Student: The target is a P-II family nitrogen regulator from Enterococcus, possibly just one domain of it. Its sequence is: MEKKVVEILRLTIITSRRKKDRLLSLLTRYNVHILTANYATGTVNANFLEELIGLIPEEEKIMMNCLIKKNQKAEIFQALRQDFHFDQPNTGIAFTAKVDQVIF
The binder is a minibinder of 81 residues, and the starting design is: MEKLKNILKELFPEAKYVDDDESDKFKTVHYVTLKLIEKTKDRKLFELTVYRAIEDKKTGKIRIDVNKFIVEGKESDLRLN

Backbone model:
Amino acid sequence: MEKKVVEILRLTIITSRRKKDRLLSLLTRYNVHILTANYATGTVNANFLEELIGLIPEEEKIMMNCLIKKNQKAEIFQALRQDFHFDQPNTGIAFTAKVDQVIF
Amino acid sequence: MEKLKNILKELFPEAKYVDDDESDKFKTVHYVTLKLIEKTKDRKLFELTVYRAIEDKKTGKIRIDVNKFIVEGKESDLRLN
């Protein structure tokens, strides 16, 4: 019997601490396995020039590291853009990596 | 996507590629650095920098974001092996 391997990605999401419960609800909807949740403090900036002039407000953040199936990535990212507005500045960041590739 | 990657590699050679994504409106590429900035007996503090290049597919305009986060935790929480 041939089994297909489901590719797993590490998903990292960083957003405002205030959005934690809404984020957990989204992740639960997609049956996402949460690996870690870390407190973070962010200097939020919109572009390279704003960093140079130092006009970057600091805000409390949460960083979630999760495992997702590769075939869920598009749906999850669409939900992040639609419900959390991650396609706009200063809303949050999400990215994936292969499980054995991500070395911070 | 190669155009955005080349821009980020040229501007931020120390950063490492992690992901790209494409929606109906935007192409997006992410690069990161992670730097240990403080180690105490109880906790470590890391600076995670996320470099993001975003191209508006309709206009062709490109925006570059640099987002810096101070993250408290263990190194194992930030890396998978």
What does the site on the target look like?

Tutor: P-II proteins are widespread regulators of nitrogen metabolism. The site here is built mostly from strands, with some helix and loop around them. One part is greasy, with Ile93 and Phe95 on a strand and Phe104 in a loop. Lys73, Phe77 and Arg81, on a helix, add positive charge and another aromatic ring. The other part is the strand from Thr36 to Gly42, which has exposed backbone to pair with, along with Ile14, Lys61 and Met63. The binder meets all this with four strands and a C-terminal loop. Nothing here was tested at the bench: the structures and the effects on binding are all model predictions.

Student: Start with strand 1 of the binder. Could Asp19Glu weaken the interaction with the target?

Tutor: Yes, the model expects it to weaken it, so the starting design remains the running best. Asp19 forms a salt bridge with the target's Lys73, hydrogen-bonds through its side chain to Thr96, and packs against Phe95 and Thr96. Glu19 keeps the salt bridge and the hydrogen bonds but loses Phe95, although the binder's Leu80 now reaches Phe95 and Thr12. The charge is the same, so the extra length is the likely problem.

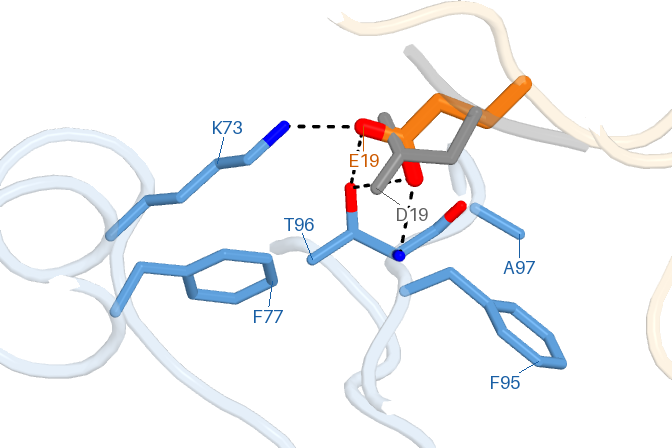
Close-up of Asp19Glu, with the old side chain in gray, the new one in orange, and the target's Lys73, Phe77, Phe95, Thr96 and Ala97 in blue. Dashes in these pictures mark polar contacts in a single prediction; only those that persist from model to model count as bonds in the text.

Student: Now strand 2: if I introduce His30Gln, does binding go down?

Tutor: No, it is predicted to hold steady, and the running best is unchanged. His30 packs on the target's Phe95. Gln30 gives that up and instead makes a side-chain hydrogen bond to the backbone of Ala94, while the binder's Phe69 loses its contact with Gly42. One polar side chain replaces another, and the new hydrogen bond may roughly pay for the lost packing.

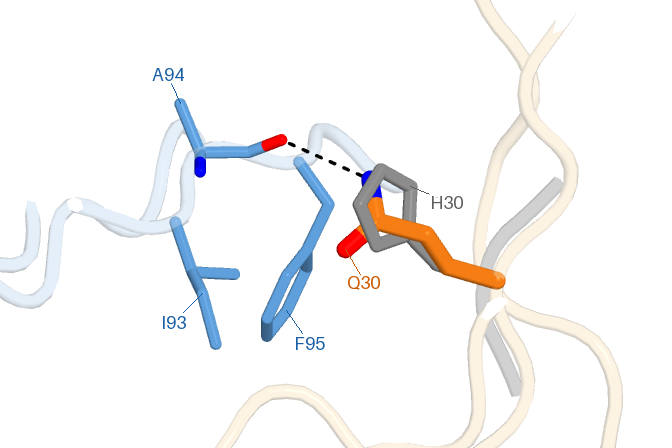
Close-up of His30Gln, with the target's Ile93, Ala94 and Phe95.

Student: Still on strand 2, should the Phe26Tyr mutant be considered a downgrade from the running best?

Tutor: No, the prediction makes it essentially a lateral move, and it isn't carried forward. Phe26 packs on the target's Asp87, and so does Tyr26. Elsewhere, Leu80 gains a contact with Phe95. The two side chains share an aromatic ring and differ by one hydroxyl, which probably matters little here.

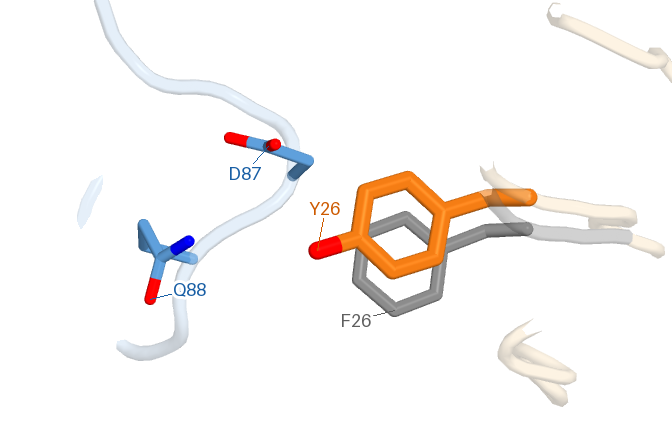
Close-up of Phe26Tyr, with the target's Asp87 and Gln88.

Student: Back to position 30. Suppose His30Val were introduced into the binder. What would happen to its binding?

Tutor: It would likely improve, and this mutant becomes the running best. Val30 rests on the target's Phe95, just as His30 did, and the binder's Arg52 now packs on Ile93. The contact at position 30 is the same on paper, so the gain probably comes from its character: a small, greasy side chain suits a greasy neighbour better than a polar one.

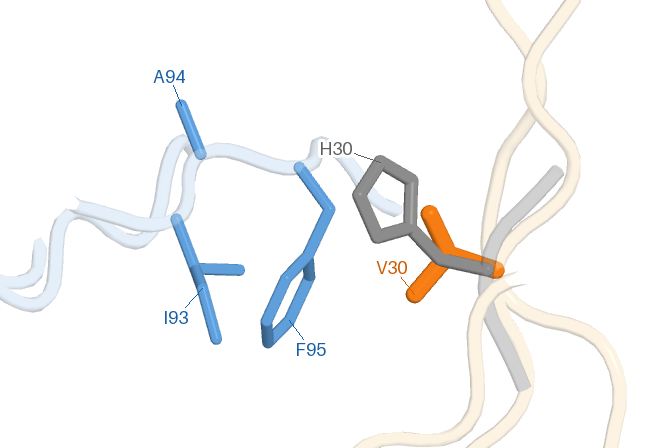
Close-up of His30Val, with the target's Ile93, Ala94 and Phe95.

Student: With Val30 in place, comment on whether Asp19Leu favours or disfavours binding to the target.

Tutor: It disfavours binding, by a large margin in the prediction, so the running best stays. Leu19 packs on the target's Phe95, Thr96 and Ala97, but the salt bridge with Lys73 and the side-chain hydrogen bonds to Thr96 are gone. Nearby, Val18 loses Phe95, Asp21 loses its salt bridge with Arg81, and Ser23 loses its contact with Arg81. A likely reason is that leucine has no charge to offer Lys73, and extra packing doesn't make up for that.

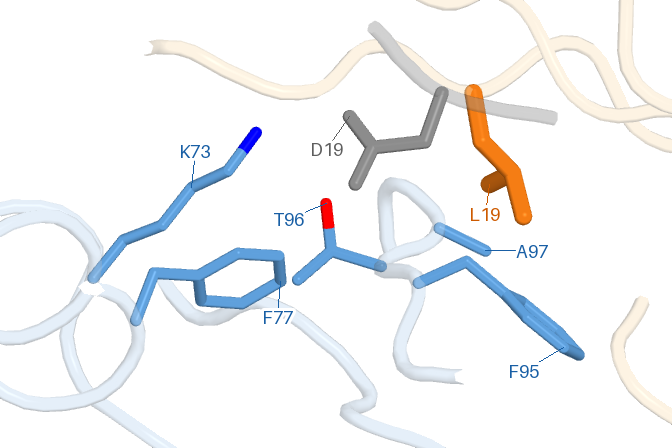
Close-up of Asp19Leu, with the target's Lys73, Phe77, Phe95, Thr96 and Ala97.

Student: Moving to strand 4, could Glu72Ser weaken the interaction with the target?

Tutor: Unlikely; it is predicted to stay similar, and the running best doesn't change. The backbone of Glu72 hydrogen-bonds to the target's Asn38 and pairs with the backbone of Tyr39. Ser72 keeps the Asn38 bond but loses the pairing with Tyr39, while the binder's Arg79 gains a contact with Phe104. The contacts alone don't show why the two designs come out level.

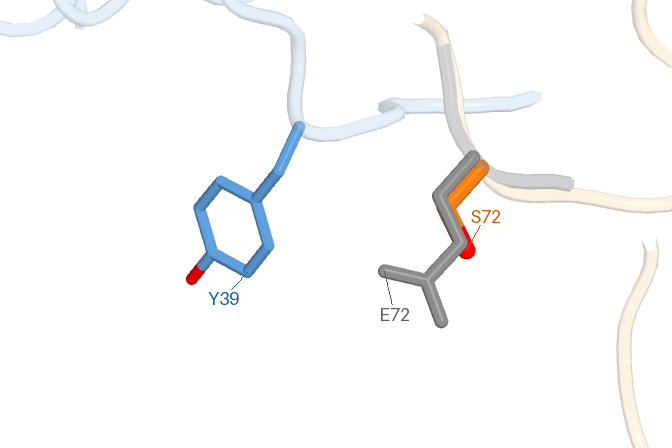
Close-up of Glu72Ser, with the target's Tyr39.

Student: Here is a mutant with three changes: Arg52Ile in strand 3, Val71Leu in strand 4 and Asn81Asp at the C-terminus. If I introduce them together, does binding go down?

Tutor: Yes, it is predicted to drop, and the running best stays. Ile52 still packs on the target's Ile93, as Arg52 did. Leu71 keeps Met63 and adds Ala40. Position 81 has no steady contact before or after. Phe69 and Asn67 gain contacts with Val44, and Lys68 gains one with Glu51. Against that, Glu72 loses its backbone pairing with Tyr39, Asp77 loses a backbone hydrogen bond to Asn65, and Ser23 loses Arg81. Losses along the strand edge may outweigh the gains, but with three changes at once, none can be singled out.

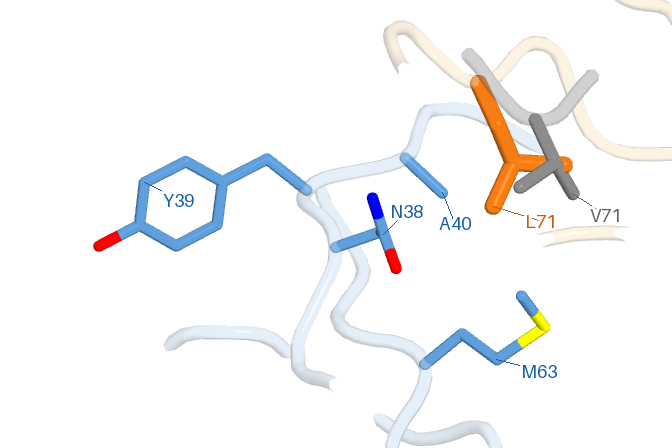
Close-up of Val71Leu, with the target's Asn38, Tyr39, Ala40 and Met63.

Student: Position 72 again. Should the Glu72Asp mutant be considered a downgrade from the running best?

Tutor: No, it is a predicted upgrade, and it becomes the running best. Asp72 keeps both backbone hydrogen bonds, to Asn38 and Tyr39. Elsewhere, the backbone of Tyr17 gains a hydrogen bond to the target's Gln101 and Leu34 gains Phe104, while Asp77 loses Thr36 and Asn65 and Arg79 loses Arg10. Perhaps a shorter side chain with the same charge fits more comfortably here. Serine is short too but uncharged, and it brought no gain.

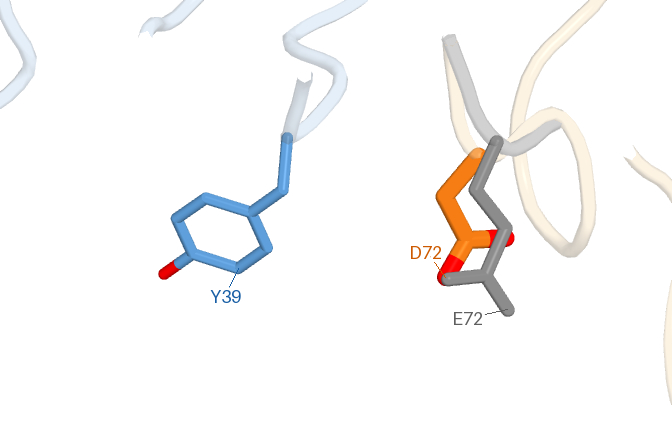
Close-up of Glu72Asp, with the target's Tyr39.

Student: Suppose Ile70Thr, also in strand 4, were introduced. What would happen to binding?

Tutor: Probably little change at all, according to the model, so it isn't carried forward. Ile70 meets the target through its backbone, which pairs with the backbone of Thr41, and Thr70 does the same. Its side chain has no listed contact with the target in either form, which probably explains why the swap is tolerated.

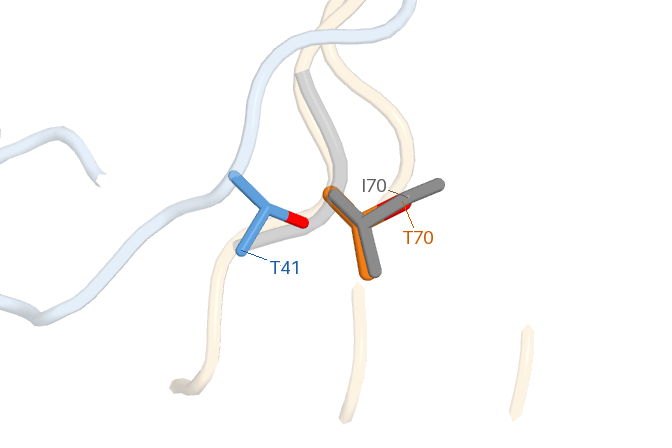
Close-up of Ile70Thr, with the target's Thr41.

Student: Comment on whether Val30Arg favours or disfavours binding to the target.

Tutor: It disfavours binding in the prediction, and Val30 stays in the running best. This one is instructive, because the arginine makes more contacts than the valine. It keeps Phe95, adds Phe77, and hydrogen-bonds through its side chain to the backbone of Ala94. Leu80 also gains Ile34. The likely cost is placing a large, charged side chain against greasy ones.

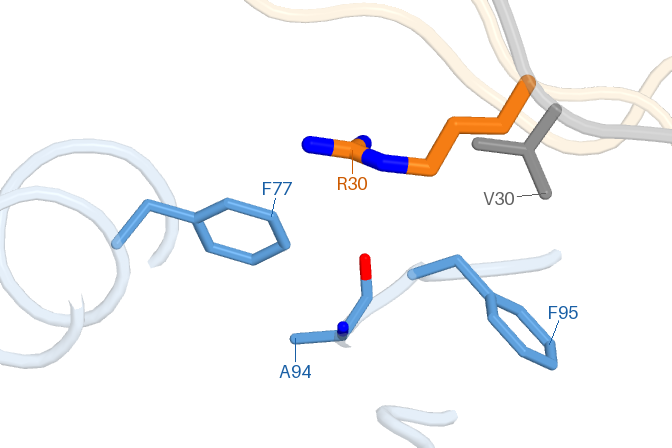
Close-up of Val30Arg, with the target's Phe77, Ala94 and Phe95.

Student: In strand 3, could Arg52Phe weaken the interaction with the target?

Tutor: Unlikely; the model has it staying similar, and the running best is kept. Arg52 packs on the target's Ile93, and Phe52 does too. Asn67 gains a side-chain hydrogen bond to the backbone of Asn45, while Asp19 loses its contact with Phe95 and Ser23 loses Arg81. Both side chains are large enough to cover Ile93, which may be why the exchange comes out even.

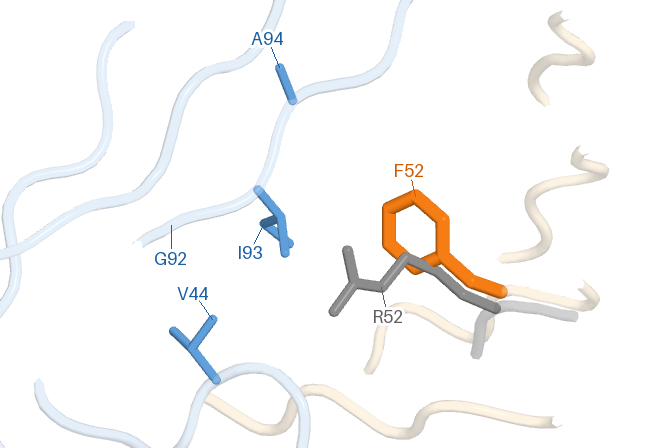
Close-up of Arg52Phe, with the target's Val44, Gly92, Ile93 and Ala94.

Student: Just after strand 4 there is a glycine. If I introduce Gly73Ala, does binding go down?

Tutor: No, it is predicted to hold steady, with no change to the running best. Gly73 only grazes the target's Asn38, whereas the backbone of Ala73 hydrogen-bonds to it. That extra bond brings no predicted gain, and the contacts don't say why. Alanine adds just one small methyl group, so a mild effect is no surprise.

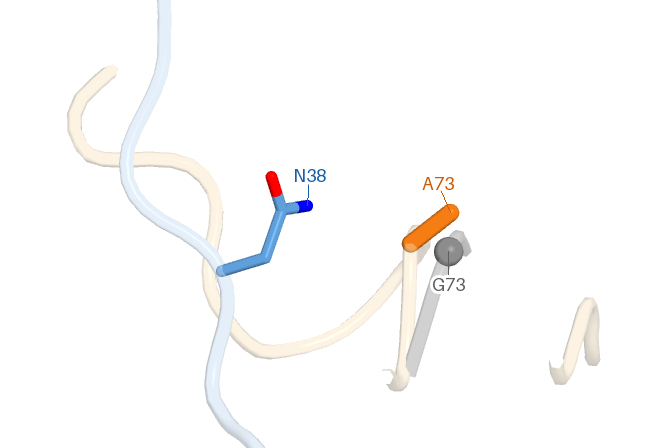
Close-up of Gly73Ala, with the target's Asn38.

Student: Another mutant with three changes: Val71Ile in strand 4, plus Ser76Glu and Arg79Lys in the loop that follows. Should it be considered a downgrade from the running best?

Tutor: No, a predicted upgrade, and all three changes pass into the running best. Ile71 packs on the target's Asn38 and Met63, where Val71 also touched Ala40. Position 79 has no steady contact in either form. The visible difference is at position 76. Ser76 hardly meets the target, while Glu76 forms a salt bridge with Arg17, pairs backbone to backbone with Ala37, packs on Ala37 and Asn38, and hydrogen-bonds through its side chain to the backbone of Tyr39. Asp72 also gains packing on Tyr39. A negative charge facing Arg17 is a plausible help, but the changes came together, so the credit can't be assigned.

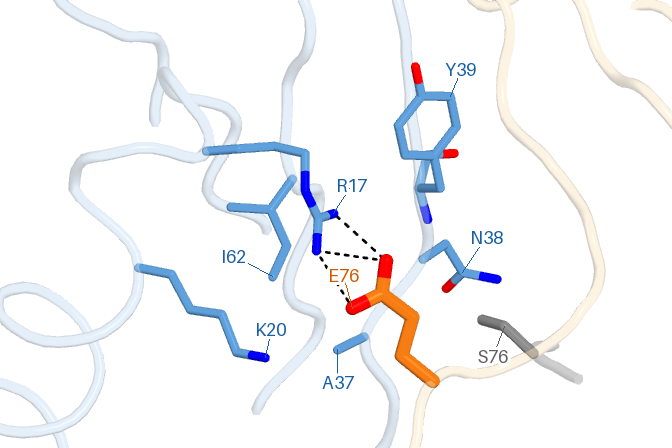
Close-up of Ser76Glu, with the old binder laid onto the new pose and the target's Arg17, Lys20, Ala37, Asn38, Tyr39 and Ile62.

Student: Suppose Lys16Arg in strand 1, Arg52Pro in strand 3 and Asp65Arg in strand 4 were introduced together. What would happen to binding?

Tutor: It would probably weaken a great deal, so the running best stands. Arg52 now hydrogen-bonds to the target's Asn45 and packs on Ile93; Pro52 keeps only Ile93. Lys16 had a marginal contact with Gln101, which Arg16 loses. Arg65 packs more fully on Asn45 and Ala46 than Asp65 did. Val66 gains Phe48, and Lys68 gains packing and a salt bridge with Glu51. Lost elsewhere are Tyr17's backbone bond to Gln101, Ser23's contact with Arg81 and Phe26's with Asp87. Proline has no polar side-chain group to replace the bond to Asn45, which may contribute, but the three changes can't be separated.

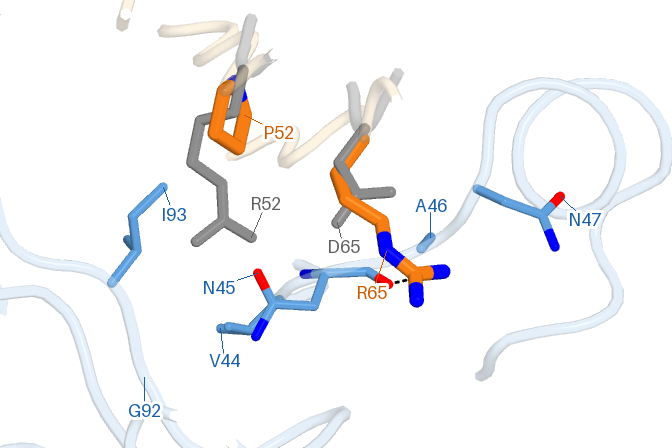
Close-up of Arg52Pro and Asp65Arg, with the target's Val44, Asn45, Ala46, Asn47, Gly92 and Ile93.

Student: Next to Asp19 sits another aspartate. Comment on whether Asp20Glu favours or disfavours binding to the target.

Tutor: It does neither, as far as the model can tell, and the running best is unchanged. The backbone of Asp20 hydrogen-bonds to the target's Lys73, and the backbone of Glu20 does the same. Glu76 gains Tyr39, and Phe69 loses Thr43. The side chain itself has no listed contact, so its length probably matters little.

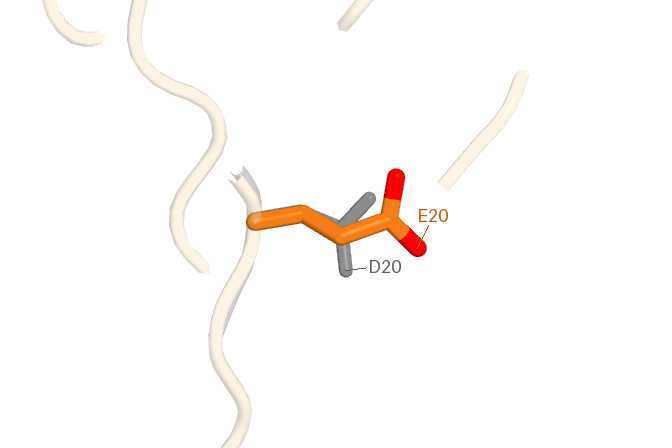
Close-up of Asp20Glu, where no target residue is close enough to be drawn.

Student: Could Tyr17Ala in strand 1, Ile71Met in strand 4 and Glu75Asn in the loop, taken together, weaken the interaction with the target?

Tutor: Yes, they likely weaken it in the prediction, and the running best stays. Tyr17 hydrogen-bonds to the target's Gln101 through its backbone, and Ala17 still does. Met71 keeps Met63 but loses Asn38. Asn75 loses the contact Glu75 had with Thr36. Phe69 also loses Thr43 and Val44, and Asp72 loses its backbone bond to Asn38. The drop fits this general thinning of contacts around strand 4, though no single change can be blamed.

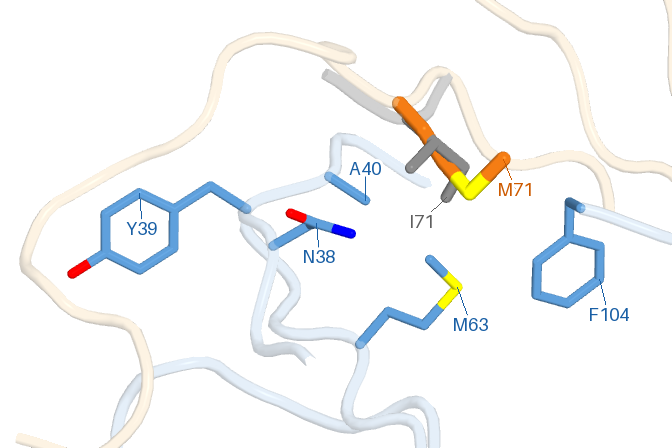
Close-up of Ile71Met, with the target's Asn38, Tyr39, Ala40, Met63 and Phe104.

Student: Phe69 keeps coming up. If I introduce Phe69Arg, does binding go down?

Tutor: Yes, it is predicted to drop a long way, so Phe69 stays. In the running best this strand 4 side chain packs on the target's Ile14, Gly42, Thr43, Val44, Lys61 and Ile93. With Arg69 the model can't place the binder reliably, so its new contacts aren't worth reading. The likely reason is that a charged side chain is a poor substitute for a greasy aromatic one, and it would also bring positive charge near Lys61.

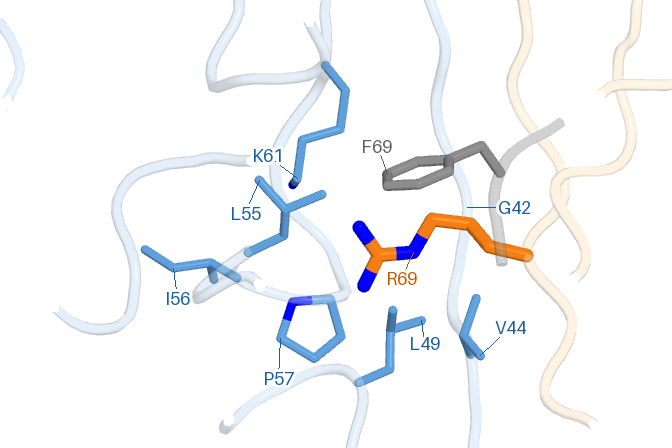
Close-up of Phe69Arg, with the target's Gly42, Val44, Leu49, Leu55, Ile56, Pro57 and Lys61.

Student: What about putting the original residue back at position 72? Should the Asp72Glu mutant be considered a downgrade from the running best?

Tutor: Yes, a large predicted downgrade, and Asp72 is kept. Glu72 retains the backbone hydrogen bonds to the target's Asn38 and Tyr39 but loses the packing on Tyr39. Contacts also go elsewhere: Phe26 with Asp87, Gly73's backbone bond to Asn38, and Glu75 with Thr36. The charge is unchanged, so length is again the likely culprit. The contacts don't fully explain why the loss looks larger than the earlier gain from Glu72Asp, but the surrounding residues had changed in between.

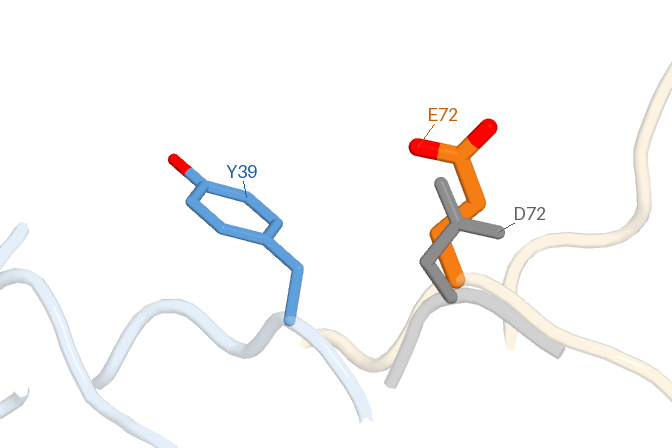
Close-up of Asp72Glu, with the target's Tyr39.

Student: And the loop glutamate: suppose Glu76Gln were introduced. What would happen to binding?

Tutor: Probably little change at all, by the model's estimate, and the running best stays as it is. Gln76 keeps the backbone pairing with the target's Ala37 and packs on Ala37 and Tyr39. It loses the salt bridge with Arg17 and the side-chain hydrogen bond to the backbone of Tyr39. Phe69 also loses Thr43 and Val44, and Asp72 loses its packing on Tyr39. Glutamine is close to glutamate in size but uncharged, so the charge at 76 may matter less than its salt bridge suggests.

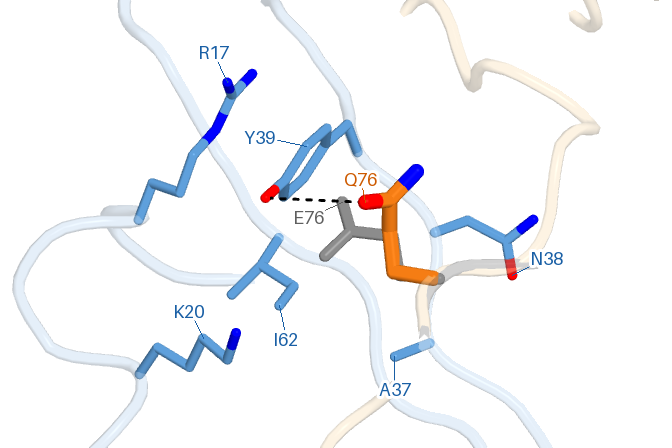
Close-up of Glu76Gln, with the target's Arg17, Lys20, Ala37, Asn38, Tyr39 and Ile62.

Student: So which design is the overall best?

Tutor: The one carrying His30Val, Glu72Asp, Val71Ile, Ser76Glu and Arg79Lys. It is predicted to bind far better than the starting design, and its modelled interface is a confident one. Whether it really binds is unknown. Its sequence is: MEKLKNILKELFPEAKYVDDDESDKFKTVVYVTLKLIEKTKDRKLFELTVYRAIEDKKTGKIRIDVNKFIIDGKEEDLKLN

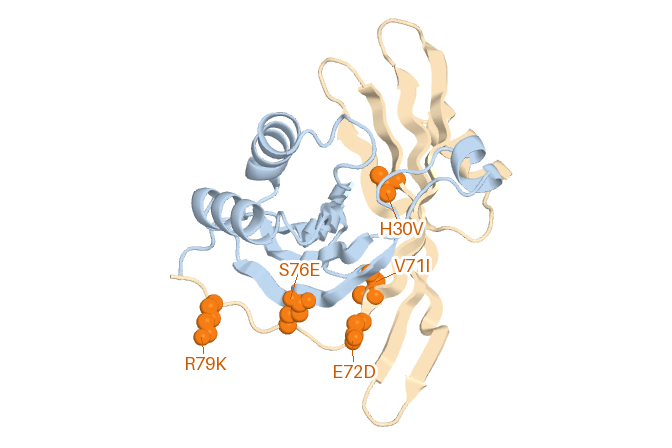
The whole final complex, with the target in pale blue, the binder in pale orange, and the side chains that differ from the start as orange spheres.

Student: What does this target want from a binder, then?

Tutor: The predictions favor matching each part of the site with its own kind of side chain. At position 19, facing Lys73 and Thr96, they favor aspartate: glutamate is predicted to be worse, and leucine much worse. At position 30, against Phe95, they favor a small greasy side chain. Valine comes out ahead of histidine, glutamine is no better than histidine, and arginine falls behind valine despite its extra contacts.

Position 69 carries much of the packing around Ile14, Val44 and Ile93. Phenylalanine serves well there and arginine looks very damaging, though no other greasy residue was tried. At position 72, beside Tyr39, the predictions favor an acid that is also short: aspartate beats glutamate, and serine only matches glutamate.

Some advice must stay tentative. Isoleucine at 71 and glutamate at 76 arrived together in a better design, along with lysine at 79. Leucine and methionine at 71 appeared only in worse ones, always with other changes. Glutamine at 76 does about as well as glutamate, so the salt bridge with Arg17 isn't shown to be essential. At 52, phenylalanine is tolerated, while isoleucine and proline were seen only in mutants that lost ground for reasons that can't be separated.

Positions 20 and 70 meet the target through their backbones, and the one swap tried at each made little difference. The same goes for the mild swaps at 26 and 73.

As for what to avoid, the predictions warn against charge placed on the greasy patches, against trading the aspartate at 19 for grease, and against lengthening the acids at 19 and 72. They also warn against counting contacts as if each were worth the same.